# Substitutions in a minibinder against pyruvate formate-lyase-activating enzyme

The target is pyruvate formate-lyase-activating enzyme from Bacillota.

Target sequence: MTVKGKIHSFESFGTVDGPGIRFVVFMQGCPFRCLYCHNPDTWNFDGGTWYSADEVLNKVKRYLPYFKNSGGGITVSGGEPLAQPEFITELFKKCKQEGIHTAIDTNGFTDSNSHAVNTLLDYTDLVLLDIKHIDSEKHESLTGFSNEKVLEFAQHLNKRKIPVWLRYVVVPGLTDFKPDIIKLREFIESLINVEKIEILPFHKMGEYKWKNLNLEYKLCDTPPADKYHMEKVRKILYPDKLKSE

Starting binder sequence: MIRTAFASDLPELIALHRFVQRLRRRGWYFSRLPQKDNVIVQIVPDPDSVVRLTTDEDGVTVTYPDSIDPDLLR

Structure prediction before any mutation:
Amino acid sequence: MTVKGKIHSFESFGTVDGPGIRFVVFMQGCPFRCLYCHNPDTWNFDGGTWYSADEVLNKVKRYLPYFKNSGGGITVSGGEPLAQPEFITELFKKCKQEGIHTAIDTNGFTDSNSHAVNTLLDYTDLVLLDIKHIDSEKHESLTGFSNEKVLEFAQHLNKRKIPVWLRYVVVPGLTDFKPDIIKLREFIESLINVEKIEILPFHKMGEYKWKNLNLEYKLCDTPPADKYHMEKVRKILYPDKLKSE
Amino acid sequence: MIRTAFASDLPELIALHRFVQRLRRRGWYFSRLPQKDNVIVQIVPDPDSVVRLTTDEDGVTVTYPDSIDPDLLR
């Protein structure tokens, strides 16, 4: 019984995708339509290439010395990994048998009661969780979906005591409003499993992908986040400085 | 001015990973453009400074501004 996964691409030197050097698998397919998405070529579920878990493991095993010497492992990202939980479960089982650390980079939009998702979480060492916006209406404007499932998933990970690195993209005028950042901080403080908070600057380097796909880049007039945008958010979100390293 | 370096064996790639972590500890934020390229964008203290990592089958090419001490790449 072989479950195949639909994969967009691989990156063998993921230096910012979890601890250590990561082998990154970018899954194909995402339900979100984030205004700042840098990978709109991963949206379409009809794209990508089918791989077995063994085929992916064989690629990953070439990098065992990198993991051993850096504290790294496999990170599954992409579009949305939780859209293919059965495949990733089979892959992660095989990775764990080889002593490989496993991480999922996800937007958290899933059914927290799903048997398939919870089985996957049994083999998941770390979740890189994107909370796109704490305000549900703004989250929907930004991504196409409200945030209730995402926040519920964060609480679910907390109950399961699965370590989380939380990521937040700073988009001037959209995600940097002070009351929203305070509410986000309060939500994070209610969780005991958040090991790291990373804020990421909105940038336009991926705009060409939108143009190549004949998609309207709706943030064309939004400035990239600069050091002042980032520092404003940082000071609110990290008032007592959570350990980040 | 932009400088270029190449990392291809295990010791060099470990050193490059540590270099990225040193930049992040100095307050550099990162941005990622998933494809065949990695991009790390410095926002603090100089928003125009960019370190870029590009991975291919032979190794990783890093481009960086002259303002960065090349010994940090070791």

All structures and outcomes described here are computed predictions, and none has been checked by experiment.

## Helix 1 and strand 2

Round 1 introduces V20L, R25N and S31Y into the binder, and the variant underperforms the starting design in silico. On strand 2, Y31 extends the serine's contact with target H203 to P201 and M205. In helix 1, L20 still meets target T15, but binder H17 and Q21 lose their hydrogen bonds to it, which may outweigh the added packing. The start remains the running best.

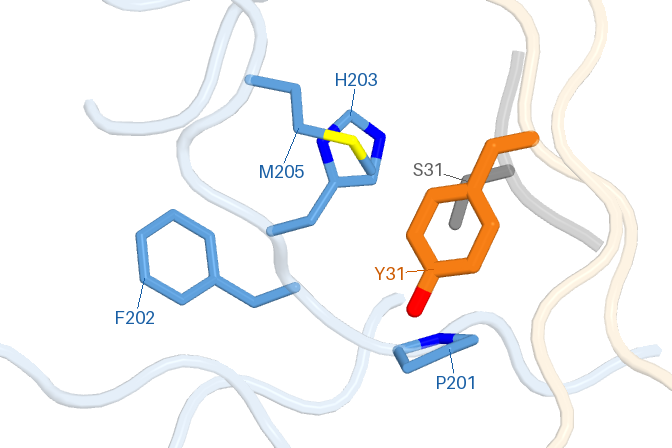
S31Y, with the old side chain in gray, the new one in orange, and target P201, H203 and M205 in blue. In every panel, a dashed line is a polar contact in that particular model; some don't hold up in repeat predictions, and the text doesn't count them.

Round 2 combines R24Y, R25K and P34T, for a large predicted loss. Originally, binder R24 forms a salt bridge with target E198, and P34 rests against target F26 and N39. The variant cannot be placed reliably, so contacts offer no explanation.

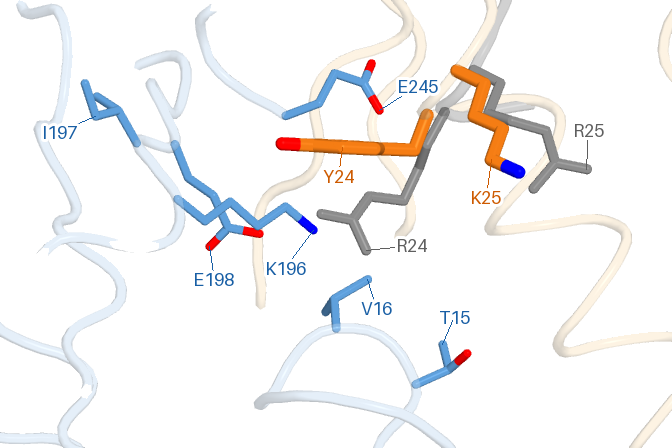
R24Y and R25K beside target V16, K196, E198 and E245.

With H17I, S31Q and V44D in round 3, the modelled interaction gets weaker. I17 stays against target G20 and I21, but its nonpolar side chain cannot keep the hydrogen bond to target T15. Binder Q21 also loses its bond there, and the new contact of Q31 with target P201 apparently does not compensate.

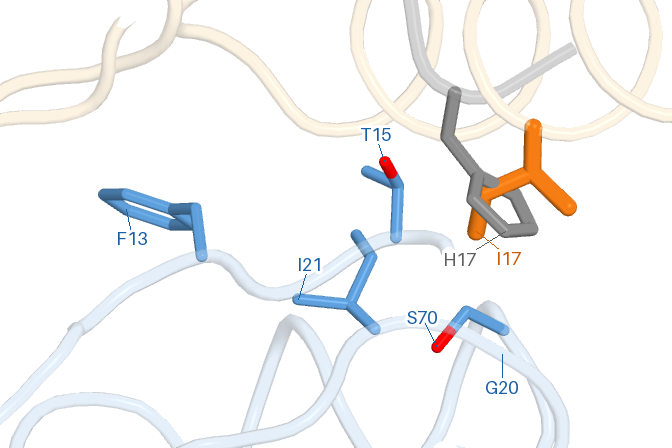
H17I with target T15, G20 and I21.

Round 4 tests I14K, P34A and V44R, which come out behind in the prediction. A34 keeps its contact with target F26 and adds a backbone hydrogen bond to target N39. R44 leaves target K227, possibly through charge repulsion, and binder H17 and T55 lose hydrogen bonds to target T15 and E11, respectively.

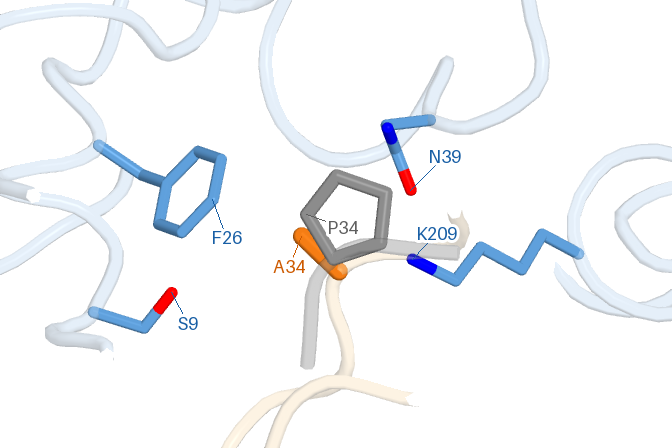
P34A among target F26, N39 and K209.

In round 5, H17N, F30Y and Q35H are predicted to be tolerated, with no clear change, and are not carried forward. F30 touches only target V16, whereas Y30 also reaches L200 and hydrogen-bonds to E198. N17 gives up the histidine's bond to target T15, so gains and losses may cancel.

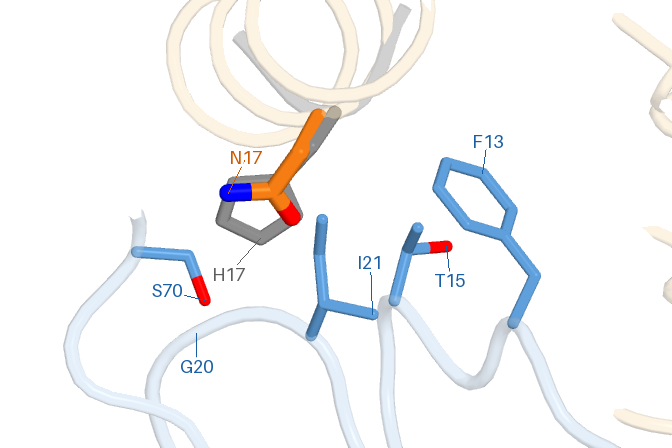
H17N near target T15, G20 and I21.

Round 6 brings L10D, R25N and Y29S, and the result is a predicted loss. D10 trades the leucine's packing against target P65 and Y66 for a backbone hydrogen bond to Y66. Where Y29 spans target I199, P201 and M230, serine reaches only P201. Reduced hydrophobic burial is a plausible cause.

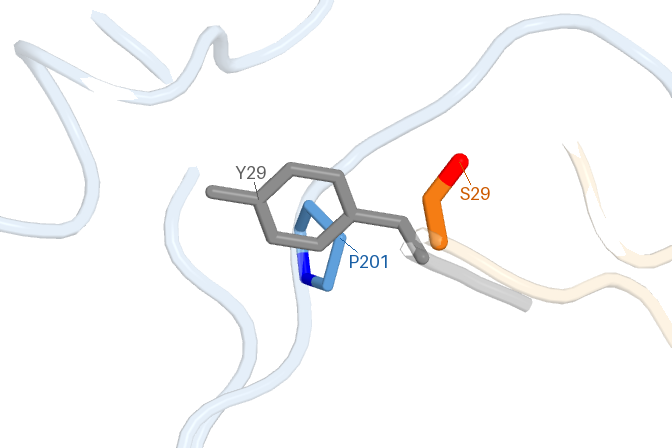
Y29S at target P201, with the old binder laid onto the new pose.

## The surface around target F13

In round 7, the variant with L10A, L16Y and V41I falls far behind in the prediction. The original side chains cover target P65 and Y66, F13, and M205, respectively. Resizing them may spoil the nonpolar fit, although no dependable model of the complex emerges to confirm this.

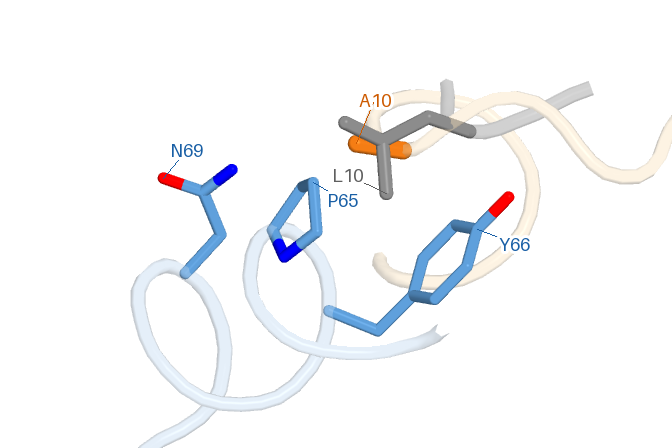
L10A beside target P65, Y66 and N69.

Round 8 makes L16R, V39M and V60T, and the modelled interaction weakens. R16 still lies against target F13, but the more polar T60, on strand 5, no longer does. On strand 3, M39 loses the valine's contact with target M205. Both losses remove nonpolar packing, which may explain the result.

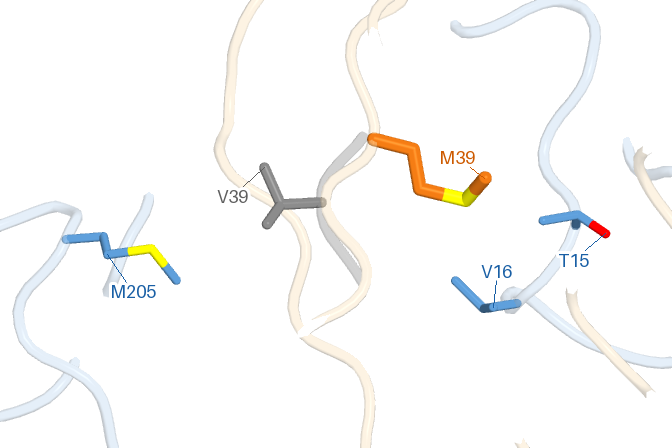
V39M with target T15, V16 and M205.

Y29R, I40V and L53H, in round 9, are predicted to be severely damaging. The variant's placement is uncertain. It puts a charge where Y29 covers target I199, P201 and M230, and a polar ring where L53 meets target F13, both plausibly poor matches for these hydrophobic surfaces.

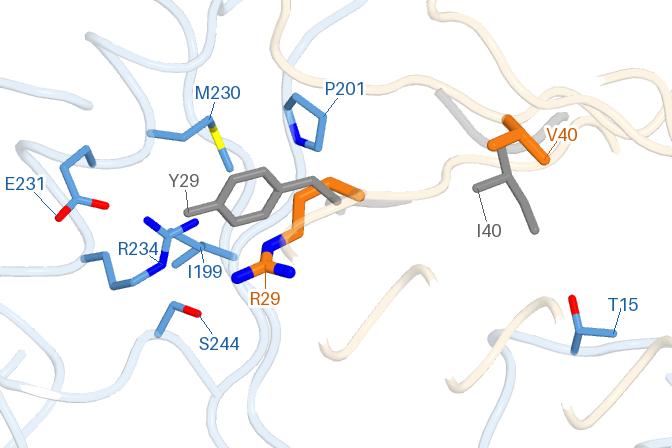
Y29R and I40V with target T15, I199, P201 and M230.

Round 10 pairs Q21S with P34H and T55Y, and the design underperforms in silico. H34 gains a hydrogen bond to target S9, and Y55, on strand 4, gains one to target T15. However, binder positions 17 and 21 lose their bonds to T15, while L16 and L53 leave target F13. The bulkier residues may make their contacts at the expense of existing ones.

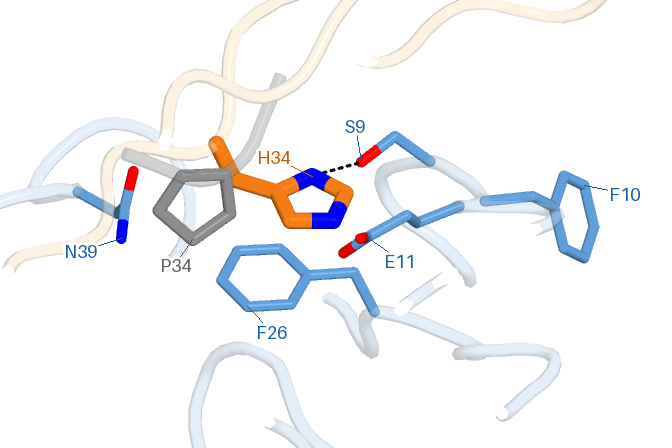
P34H among target S9, F26 and N39.

For round 11, R25Y, N38K and V60G give a large predicted loss. In the running best, binder loop residue N38 hydrogen-bonds to the backbone of target F13, and V60 leans on the same residue. Glycine removes that side chain and may destabilize strand 5, but the complex is too uncertain to show new contacts.

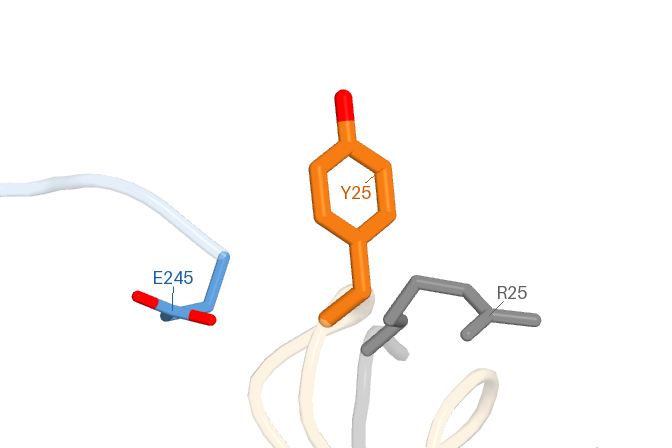
R25Y next to target E245.

## The region around target E198 and M205

Round 12 applies R24H, S31D and L33I, and the modelled interaction gets much weaker. H24 loses the salt bridge to target E198, D31 adds a hydrogen bond to target H38, and I33 preserves contact with target M205 and K209. These changes do not readily explain so large a loss, though burying a charge at position 31 could be costly.

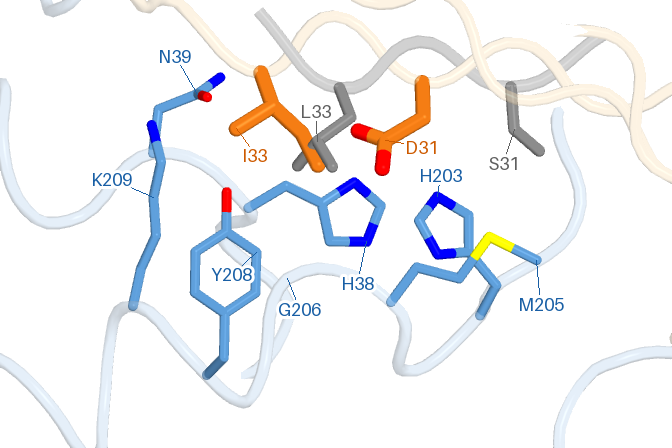
L33I and S31D with target H38, H203, M205 and K209.

Round 13 introduces F30W, R32K and P34V, which come out ahead in the prediction and form the new running best. W30 keeps target V16, extends to R167 and L200, and hydrogen-bonds to E198, as suits a broad ring with an NH donor. R32 pairs only with target D17, whereas K32 bridges to both E11 and D17 and makes a backbone hydrogen bond to H203. V34 retains contact with target F26 and the backbone bond to K209. The added contacts appear to outweigh losses at binder L53 and T55, but no single substitution can be credited.

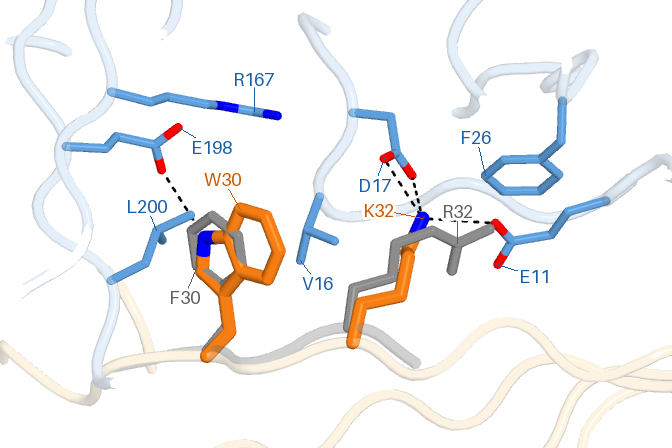
R32K and F30W with target E11, D17, R167, E198 and L200.

On that background, round 14 adds R22E, R24Q and P45F for a predicted gain, and all three are carried forward. The new side chains make little or no target contact. Q24 gives up the salt bridge to target E198 and contacts with T15 and V16, but also removes a positive charge near target K196. Elsewhere, binder S31 gains a hydrogen bond to the backbone of target P201, and helix 1 gains contacts at target N69 and S70 while losing some at F13 and T15. Relieved repulsion or a shift in pose may contribute, but the contacts do not settle the cause.

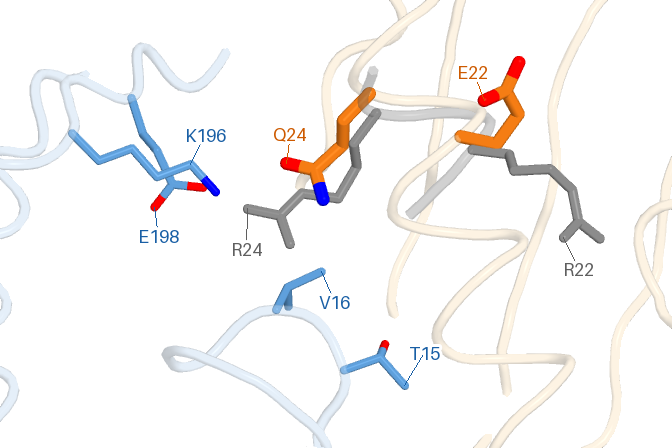
R24Q and R22E near target T15, V16, K196 and E198.

Round 15 tries L33K, V41I and Q42L, which underperform the running best in silico. K33 adds a hydrogen bond to the backbone of target M205. On strand 3, position 41 loses target V16, and position 42 switches from target M205 to V16. Binder T55 also leaves target E11 and F13, suggesting a poorer fit of the sheet despite some restored helix contacts.

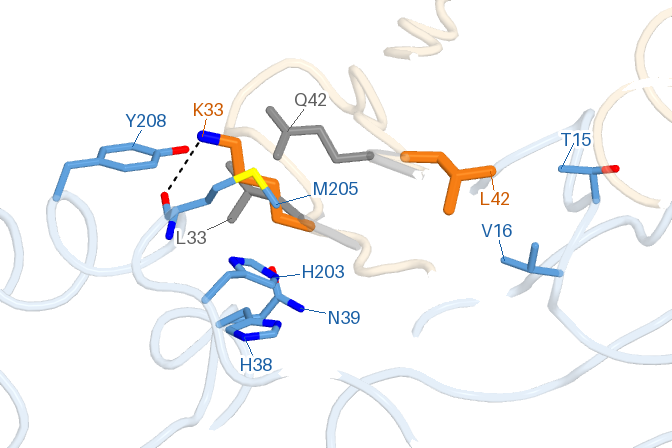
L33K and Q42L with target V16, H203, M205 and Y208.

In round 16, V20G, Q21G and S31Q are predicted to be highly damaging, and no reliable arrangement of the complex is found. Adjacent glycines could loosen helix 1, and they remove the valine that meets target T15. Glutamine may also be too long to reproduce the serine's bond to the backbone of target P201.

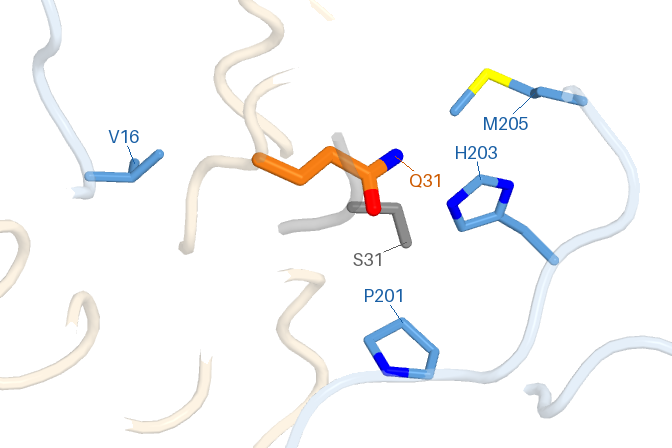
S31Q near target P201, H203 and M205, with the variant laid onto the earlier design's pose.

## The interface as a whole

The best design comes from round 14. It carries R22E, R24Q, F30W, R32K, P34V and P45F, far outperforms the start in silico, and has a confidently predicted interface.

Final sequence: MIRTAFASDLPELIALHRFVQELQRRGWYWSKLVQKDNVIVQIVFDPDSVVRLTTDEDGVTVTYPDSIDPDLLR

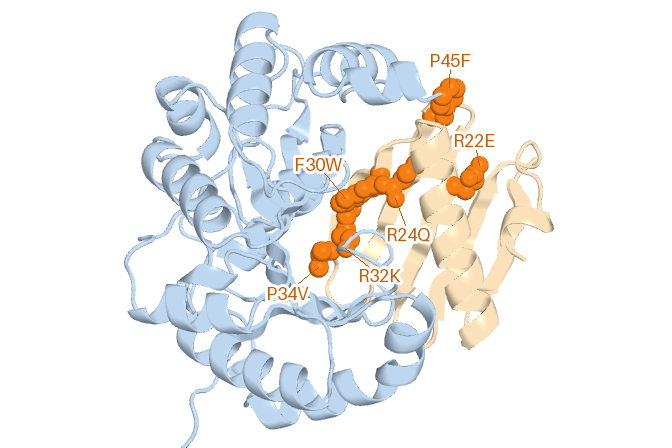
The final complex, with the target in pale blue, the binder in pale orange and side chains that differ from the start as orange spheres.

Because the substitutions come in groups, preferences at single positions are inferences. Along binder strand 2, the predictions favor an aromatic residue at 29 over target I199, P201 and M230, and tryptophan at 30 against target V16, R167, E198 and L200. They also favor a small serine at 31, lysine at 32 between target E11 and D17, leucine at 33 on target M205, and valine at 34 beside target F26.

Elsewhere, the predictions favor hydrophobic side chains at binder 10 and 13 against target Y66, at 13 and 60 against target F13, and at 41 against target V16. A neutral glutamine serves at 24, and neither the original salt bridge there nor the helix's hydrogen bonds to target T15 appear essential.

The predictions argue against shrinking the hydrophobic anchors or making them polar, placing larger or charged residues at 31, and putting glycines in helix 1. New hydrogen bonds alone do not ensure a predicted gain, particularly when existing packing is lost.